# A minibinder's interface with a bacterial MOSC domain

The target is a bacterial MOSC domain-containing protein.

Target sequence: MKSIHELRSTFPRPGRLEWIGLRPARRAPVISVQEAEAHPLVGLIGDHGKVAPGRLKALTGKAGEAETSAPQPAVPGGPGRRQVTLIQAEHLPVIAALAGLSEAGPELLRRNLVVRGLSLLALKEARFQIGEIVLEGTGECHPCSRMEETLGLGGYNAVRGHGGLTARVIQGGTIRVGDEVRPL

Starting binder: MSTYEKVLELLREEYEKSDPETKILIAIAIKAVEQAKEKTGGKKLTLEEAYDFASEIGALLSQNRGKSNQKIAKVIGKAQLQFLEVTLNQ

The two are predicted to dock like this:
């Protein structure tokens, strides 16, 4: 018989990365790409996010400083816990229906990754692999205060509970649309 | 040599080895860096300033409709990393 801990870590099958979006600047439209690179100190390369200054300094350290220890904890105001945002593909039609729209795309919600086939909130405080990268779930991705501007009346609550997962990059590398998403 | 001058050297090297569509995107980034260098007198950037300026380049490049999003993203990422790396080494 599985314990509650074992049950929480058991998934029926790997998920699939269906879509990648990058936010070139705070107010620029999301652009969709077929592949992206992630870095533990930066997040998704080409995506707008704040990077903690101390982590950037470690990135450009001298040759011979390759023995950088484990990732630093997130600091207030830094991007360490919200480097990547993910949303379940299954939740997009739910959000659309609740908002009274025919569709609600991930670019409208300004999410980075669409994943099908896994409960993303079950990956909170857990590590998972997509392609070459390892992410760690850090919390629920809540709707922002501008959701009614984006989705119309009631849009904030249409997203609440279905907004996905925030994550940080543990191991960098490349991801591509079609990659499997595997809990570790 | 200033942050801007070092980044310009790297962008020009990338320009010469790039395909025609990518050259257009890099040229836009080069022009933005040249204008910022002139406006600021070539001051040293803090890490936050370098990151914010790389994001301004990202916004500019993302307006290039009709170009491959994948190539746009690669040029944005290259500029981002170049500014951050150069700034950290000053």
């Amino acid at each position: 018989m599985k314990s509650i801990h074992e049950l929480r870590s058991t998934f029926p099958r790997p998920g699939r990365l269906e879509w990648i979006g990058l936010r070139p600047a705070r107010r620029a439209p999301v652009i969709s790409v077929q592949e992206a690179e992630a870095h533990p100190l930066v997040g998704l390369i080409g995506d707008h996010g704040k990077v903690a200054p101390g982590r950037l300094k470690a990135l450009t350290g001298k040759a011979g400083e390759a023995e950088t220890s484990a990732p630093q904890p997130a600091v207030p105001g830094g991007p360490g816990r919200r480097q990547v945002t993910l949303i379940q593909a299954e939740h997009l039609p739910v959000i659309a229906a609740l908002a009274g729209l025919s569709e609600a795309g991930p670019e409208l919600l300004r999410r980075n990754l669409v994943v099908r086939g896994l409960s993303l909130l079950a990956l909170k405080e857990a590590r998972f692999q997509i392609g070459e990268i390892v992410l760690e779930g850090t919390g629920e991705c809540h709707p922002c205060s501008r959701m009614e501007e984006t989705l119309g009346l009631g849009g904030y609550n249409a997203v609440r509970g279905h907004g996905g997962l925030t994550a940080r990059v543990i191991q960098g590398g490349t991801i591509r649309v079609g990659d499997e998403v595997r809990p570790l | 040599m200033s942050t801007y001058e070092k980044v310009l050297e790297l962008l020009r090297e990338e320009y010469e080895k790039s395909d025609p569509e990518t050259k257009i995107l890099i040229a836009i980034a080069i022009k933005a860096v040249e204008q910022a260098k002139e406006k600021t007198g070539g001051k040293k950037l803090t890490l936050e300033e370098a990151y914010d300026f790389a994001s301004e380049i990202g916004a500019l490049l993302s307006q290039n409709r009709g170009k491959s999003n994948q190539k746009i993203a690669k040029v944005i990422g290259k500029a981002q990393l170049q500014f951050l790396e150069v700034t950290l080494n000053q």

All structures and binding outcomes here are computed predictions, not measurements.

## Along the binder's helix 4

The first mutant carries p.Ile76Gln, which in silico should lower affinity. Binder Ile76 rests against target loop residues Pro24 and Gly46. Glutamine keeps these contacts and adds hydrogen bonds to their backbones, but these may not repay the cost of taking an amide out of water. The starting binder remains the working design.

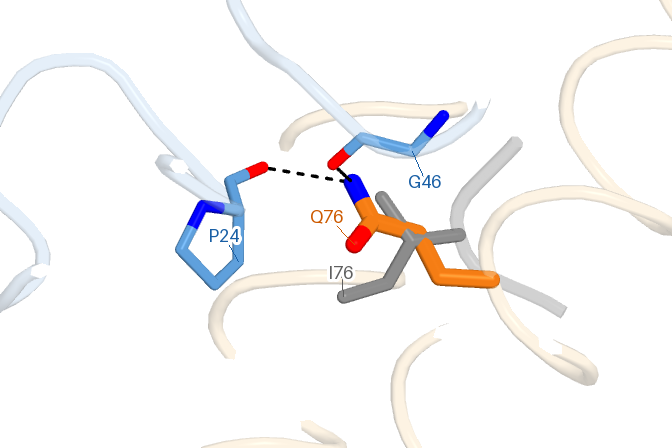
The p.Ile76Gln site, with the old side chain gray, the new one orange, and target Pro24 and Gly46 blue. Each close-up shows one of several predicted models, with close polar atoms joined by dashes; the description keeps to bonds found in a majority of the models.

For binding to the target, p.Leu88Phe is predicted to be detrimental. Near the binder's C-terminus, Leu88 meets target Leu56 and Lys57. Phenylalanine finds no stable partner, and binder Leu84 and Glu85 part from target Leu56 and Thr60. The rigid ring perhaps fits this surface less readily than leucine.

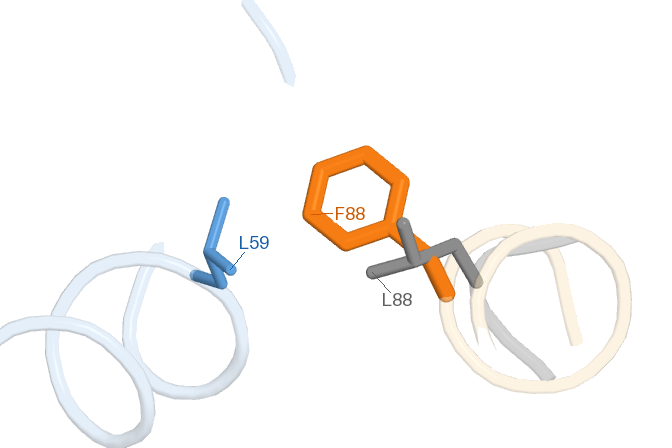
The p.Leu88Phe site near target Leu59, with the old binder superposed on the new pose.

According to the prediction, the p.Asn69Asp mutant binds worse than the working design. Binder Asn69 hydrogen-bonds to the backbone of target strand residue Ser32, whereas aspartate only leans on target Ile31. Charged aspartate cannot donate a hydrogen bond from its side chain, which may explain the loss.

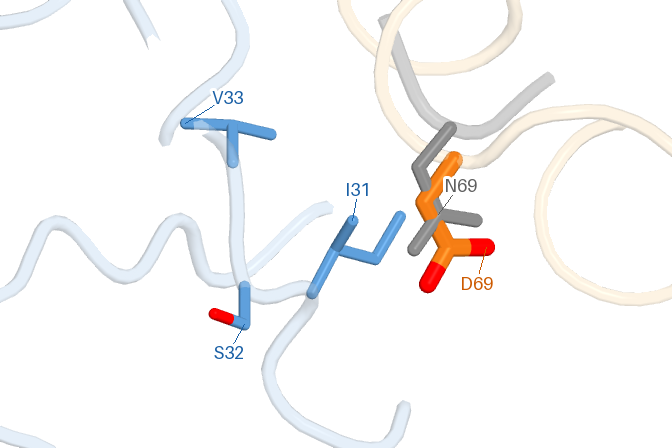
The p.Asn69Asp site beside target Ile31, Ser32 and Val33.

## The target's Val51 loop and Val33–Glu35 segment

In silico, p.Tyr51Leu, in binder helix 3, should raise affinity. Tyrosine hydrogen-bonds to the backbone of target Asp47 and Gly49 and lies against Gly49 and Val51. Leucine retains only the Val51 contact, suggesting that a smaller nonpolar side chain suits this loop better than a hydrogen-bonding ring. This mutant becomes the working design.

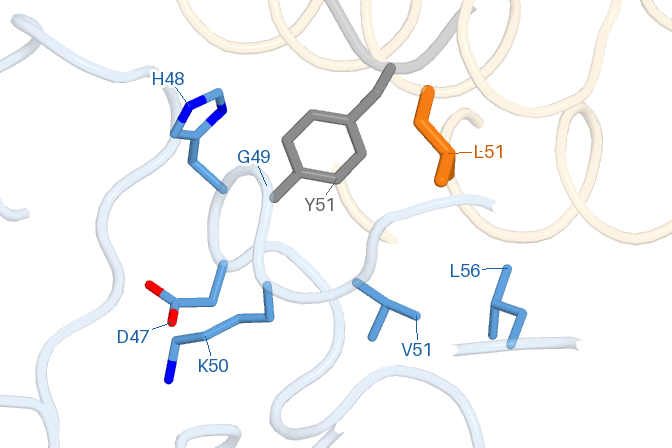
The p.Tyr51Leu site with target Asp47 through Val51, and Leu56.

The mutation p.Gln70Val, in helix 4, is predicted to be strongly detrimental to binding. Binder Gln70 lies over target Val33 and hydrogen-bonds to the backbone of Gln34 and Glu35. With valine, no reliable bound arrangement emerges, plausibly because this short side chain has neither glutamine's reach nor its amide.

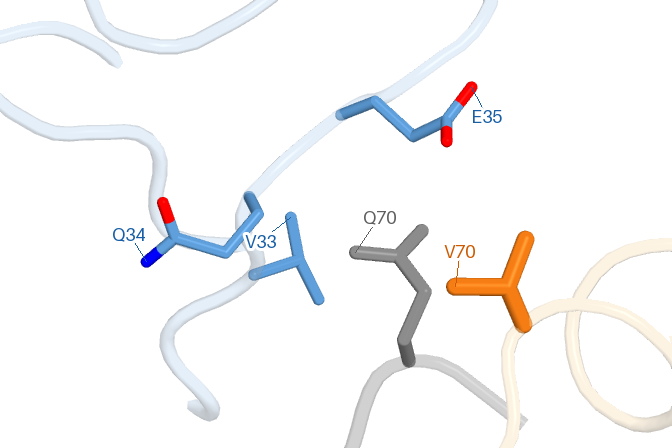
The p.Gln70Val mutant superposed on the earlier pose, with target Val33, Gln34 and Glu35.

According to the prediction, the mutant combining p.Leu47Val and p.Leu51Met binds better than the working design. Binder residue 47 switches from target Leu56 to Val51, which Met51 also touches, while binder Ser55 loses its hydrogen bond to target His48. The short valine and flexible methionine may fit around Val51 more snugly, though neither can be credited alone. Both enter the working design.

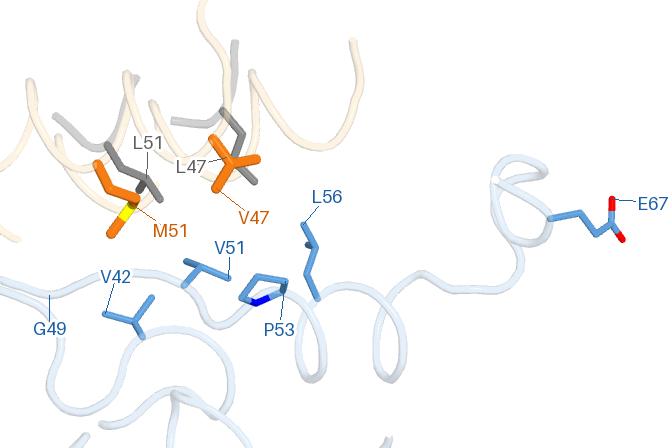
The p.Leu47Val and p.Leu51Met sites near target Val42, Val51, Pro53 and Leu56.

In silico, p.Glu48Gln with p.Met51His should lower affinity sharply. Binder Glu48 only grazes target Lys50, and its replacement settles against target Pro53. Histidine, however, keeps little of methionine's contact with target Val51, and binder Ser55 loses a hydrogen bond to the target's Pro24 backbone. Poorer nonpolar packing may contribute, but the mutations' effects cannot be separated.

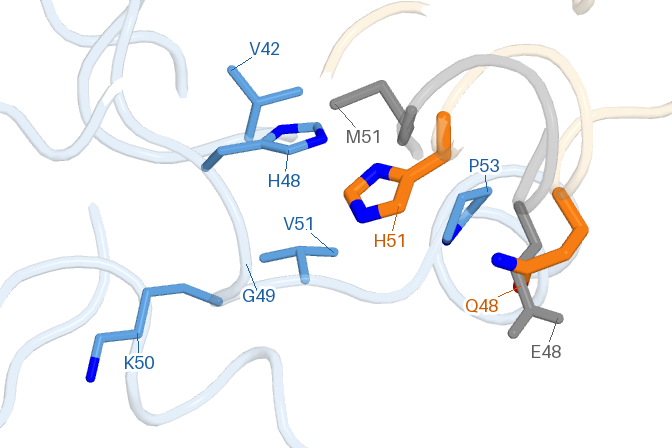
The p.Glu48Gln and p.Met51His sites near target Gly49, Lys50, Val51 and Pro53.

## Around target Ile45 and His48

For binding, p.Gly77Ala in helix 4 is computed to be highly detrimental. Binder Gly77 skims target Ile45 and Gly46. Alanine makes firmer contact with Ile45, and further contacts appear elsewhere, so the contacts do not explain the result. Possibly even a methyl group hinders the helix's close approach to this loop.

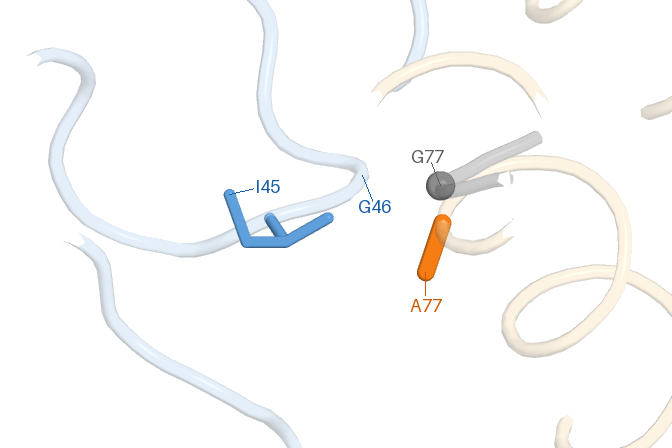
The p.Gly77Ala site opposite target Ile45 and Gly46.

The mutant carrying p.Met51His and p.Ser55Leu is predicted to bind worse than the working design. Here histidine touches target Val42, Lys50 and Val51 and hydrogen-bonds to the Gly49 backbone. Binder Leu55 trades serine's bond to target Pro24 for contact with His48. Meanwhile binder Ile76 leaves Pro24, and binder Gln80 loses its bond to the target's Asp47 backbone. These losses may outweigh the gains.

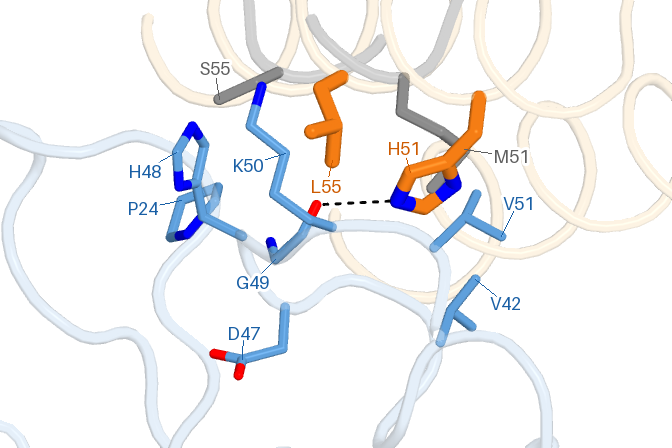
The p.Met51His and p.Ser55Leu sites with target Pro24, Val42 and Asp47 through Val51.

In silico, p.Leu81Arg with p.Leu84Pro should greatly reduce affinity. Binder Leu81 sits against target Ile45, while Leu84 brushes target Leu41, Val42 and Val51. The mutant cannot be placed on the target with confidence. A charge facing Ile45, a proline disrupting helix 4, or both could be responsible.

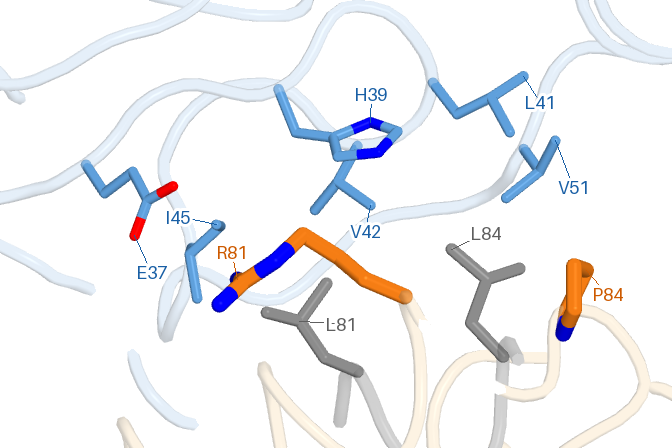
The p.Leu81Arg and p.Leu84Pro mutant overlaid on the earlier pose, near target Leu41, Val42 and Ile45.

## The target surface from Leu22 to Gly46

Together, p.Ala73Pro and p.Leu88Thr are expected to be severely detrimental to binding. Proline presses on target Leu22 and Ile31, which alanine scarcely reaches, and threonine loses leucine's light touch on target Leu41 and Leu56. The binder shifts, separating its Ser55 and Ser62 from target Pro24 and breaking its Asn69 bond to target Ser32. Proline may distort helix 4, although its effect is not isolated.

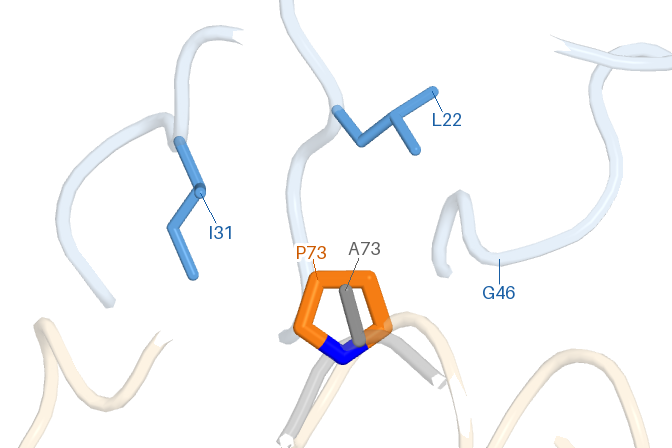
The p.Ala73Pro site near target Leu22, Ile31 and Gly46, with the old binder superposed on the new pose.

According to the prediction, the mutant with p.Gly58Ser and p.Asn69Gln binds less well than the working design. Binder residue 58 hardly reaches target Pro24 in either form. Gln69 loses the bond to target Ser32 and most contact with Ile31. Its neighbor Gln70 bonds to Ser32 instead, leaving target Val33 and Gln34. The longer amide at 69 may be out of register with the strand.

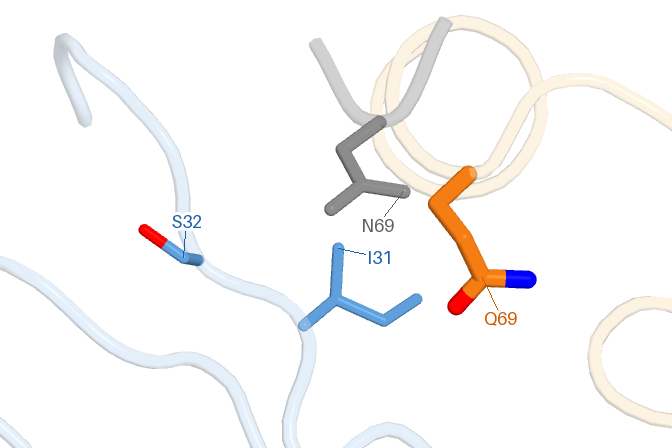
The p.Asn69Gln site beside target Ile31 and Ser32.

In silico, p.Leu81Asp with p.Leu84Tyr should weaken binding substantially. No dependable complex is obtained. Aspartate would put a carboxylate where leucine covers target Ile45, and tyrosine would add bulk where leucine only skirts target Leu41, Val42 and Val51. Either could interfere.

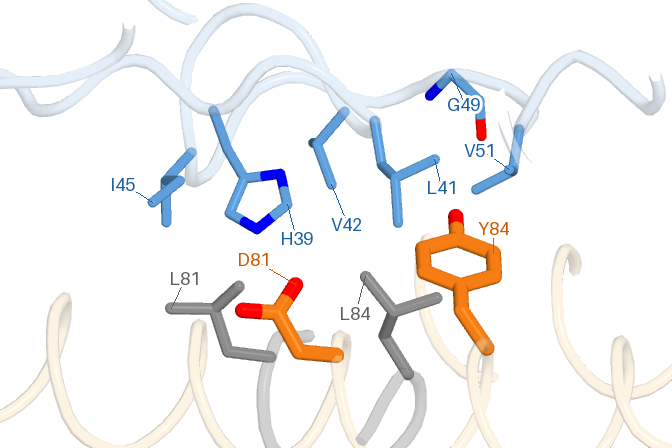
The p.Leu81Asp and p.Leu84Tyr mutant overlaid on the earlier pose, near target Leu41, Val42, Ile45 and Val51.

For binding, p.Gly58Ile with p.Gly77Leu is predicted to be very detrimental. Binder Gly58 lies just within reach of target Pro24, and Gly77 of target Ile45 and Gly46. With both enlarged, the binder's placement becomes uncertain. Crowding is a reasonable inference, since alanine alone at 77 already fares badly.

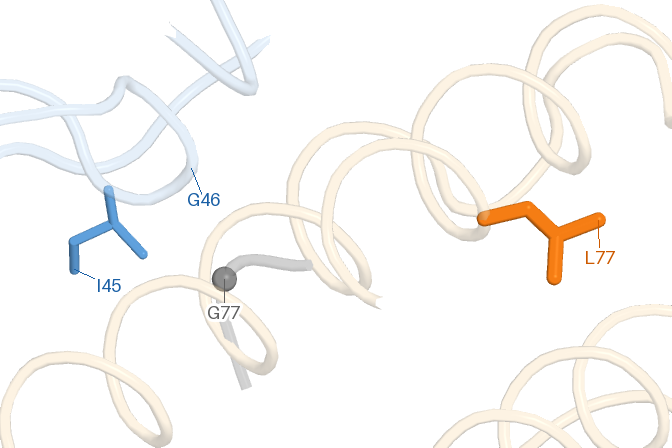
The p.Gly77Leu site, superposed on the earlier pose, opposite target Ile45 and Gly46.

The p.Ala59Val mutant is modelled to bind worse than the working design. In binder helix 3, alanine lightly touches target Pro24, Ala25 and Ala28. Valine stays marginally in touch with Pro24 and Ala25, and binder Ser55 gains a hydrogen bond to target His48. These contacts offer no clear explanation.

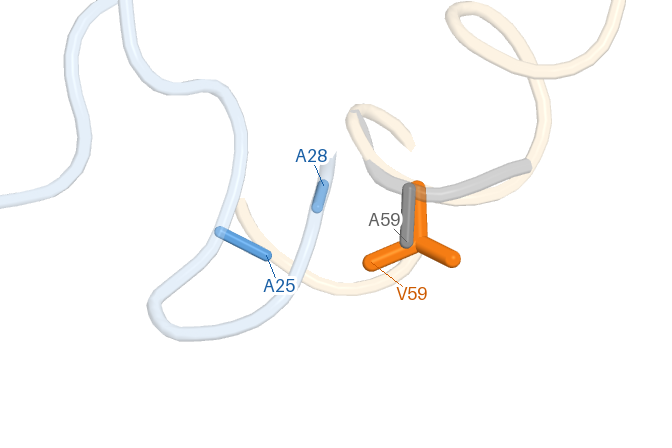
The p.Ala59Val site near target Ala25 and Ala28.

In silico, p.Gln70Phe with p.Leu81His should lower affinity markedly. Phenylalanine cannot reproduce glutamine's bonds to the backbone of target Gln34 and Glu35, and histidine offers target Ile45 a more polar partner than leucine. No trustworthy bound structure results, so both explanations remain inferences.

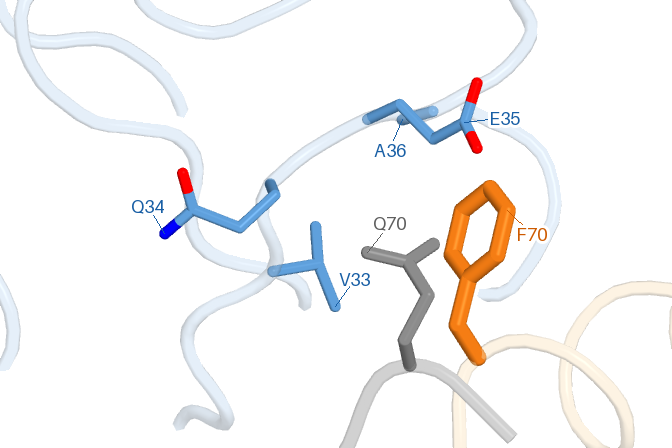
The p.Gln70Phe site, superposed on the earlier pose, with target Val33 through Ala36.

## The interface as a whole

The best design carries p.Leu47Val and p.Tyr51Met, the latter reached by way of leucine, and is predicted to bind far better than the starting binder. Its interface is modelled with confidence.

Final binder: MSTYEKVLELLREEYEKSDPETKILIAIAIKAVEQAKEKTGGKKLTVEEAMDFASEIGALLSQNRGKSNQKIAKVIGKAQLQFLEVTLNQ

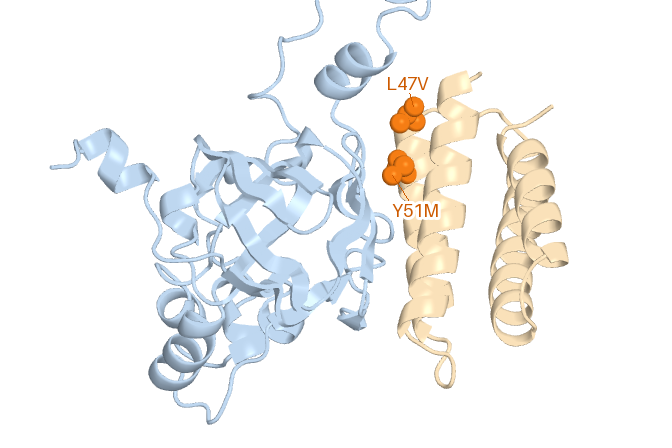
The final complex, with the target pale blue, the binder pale orange, and side chains changed from the start as orange spheres.

The predictions favor nonpolar side chains opposite the target's nonpolar residues: binder Val47 and Met51 at target Val51, Ile76 at target Pro24, and Leu81 at target Ile45. The favored polar groups engage the target's backbone. Binder Asn69 bonds to Ser32, Gln70 to Gln34 and Glu35, and Gln80 to Gly46 and Asp47. Binder Ser55 bonds to Pro24 and Ser62 rests against it, although Ser62 and Gln80 are untested by mutation. Binder position 77 is best left as glycine.

The predictions disfavor glutamine at binder position 76, phenylalanine at 88, valine at 59, and the replacements tried for the amides at 69 and 70. On evidence from double mutants only, they also argue against histidine at 51, charged or polar residues at 81, and proline within helix 4. Added contacts alone are a poor guide to predicted affinity for this target.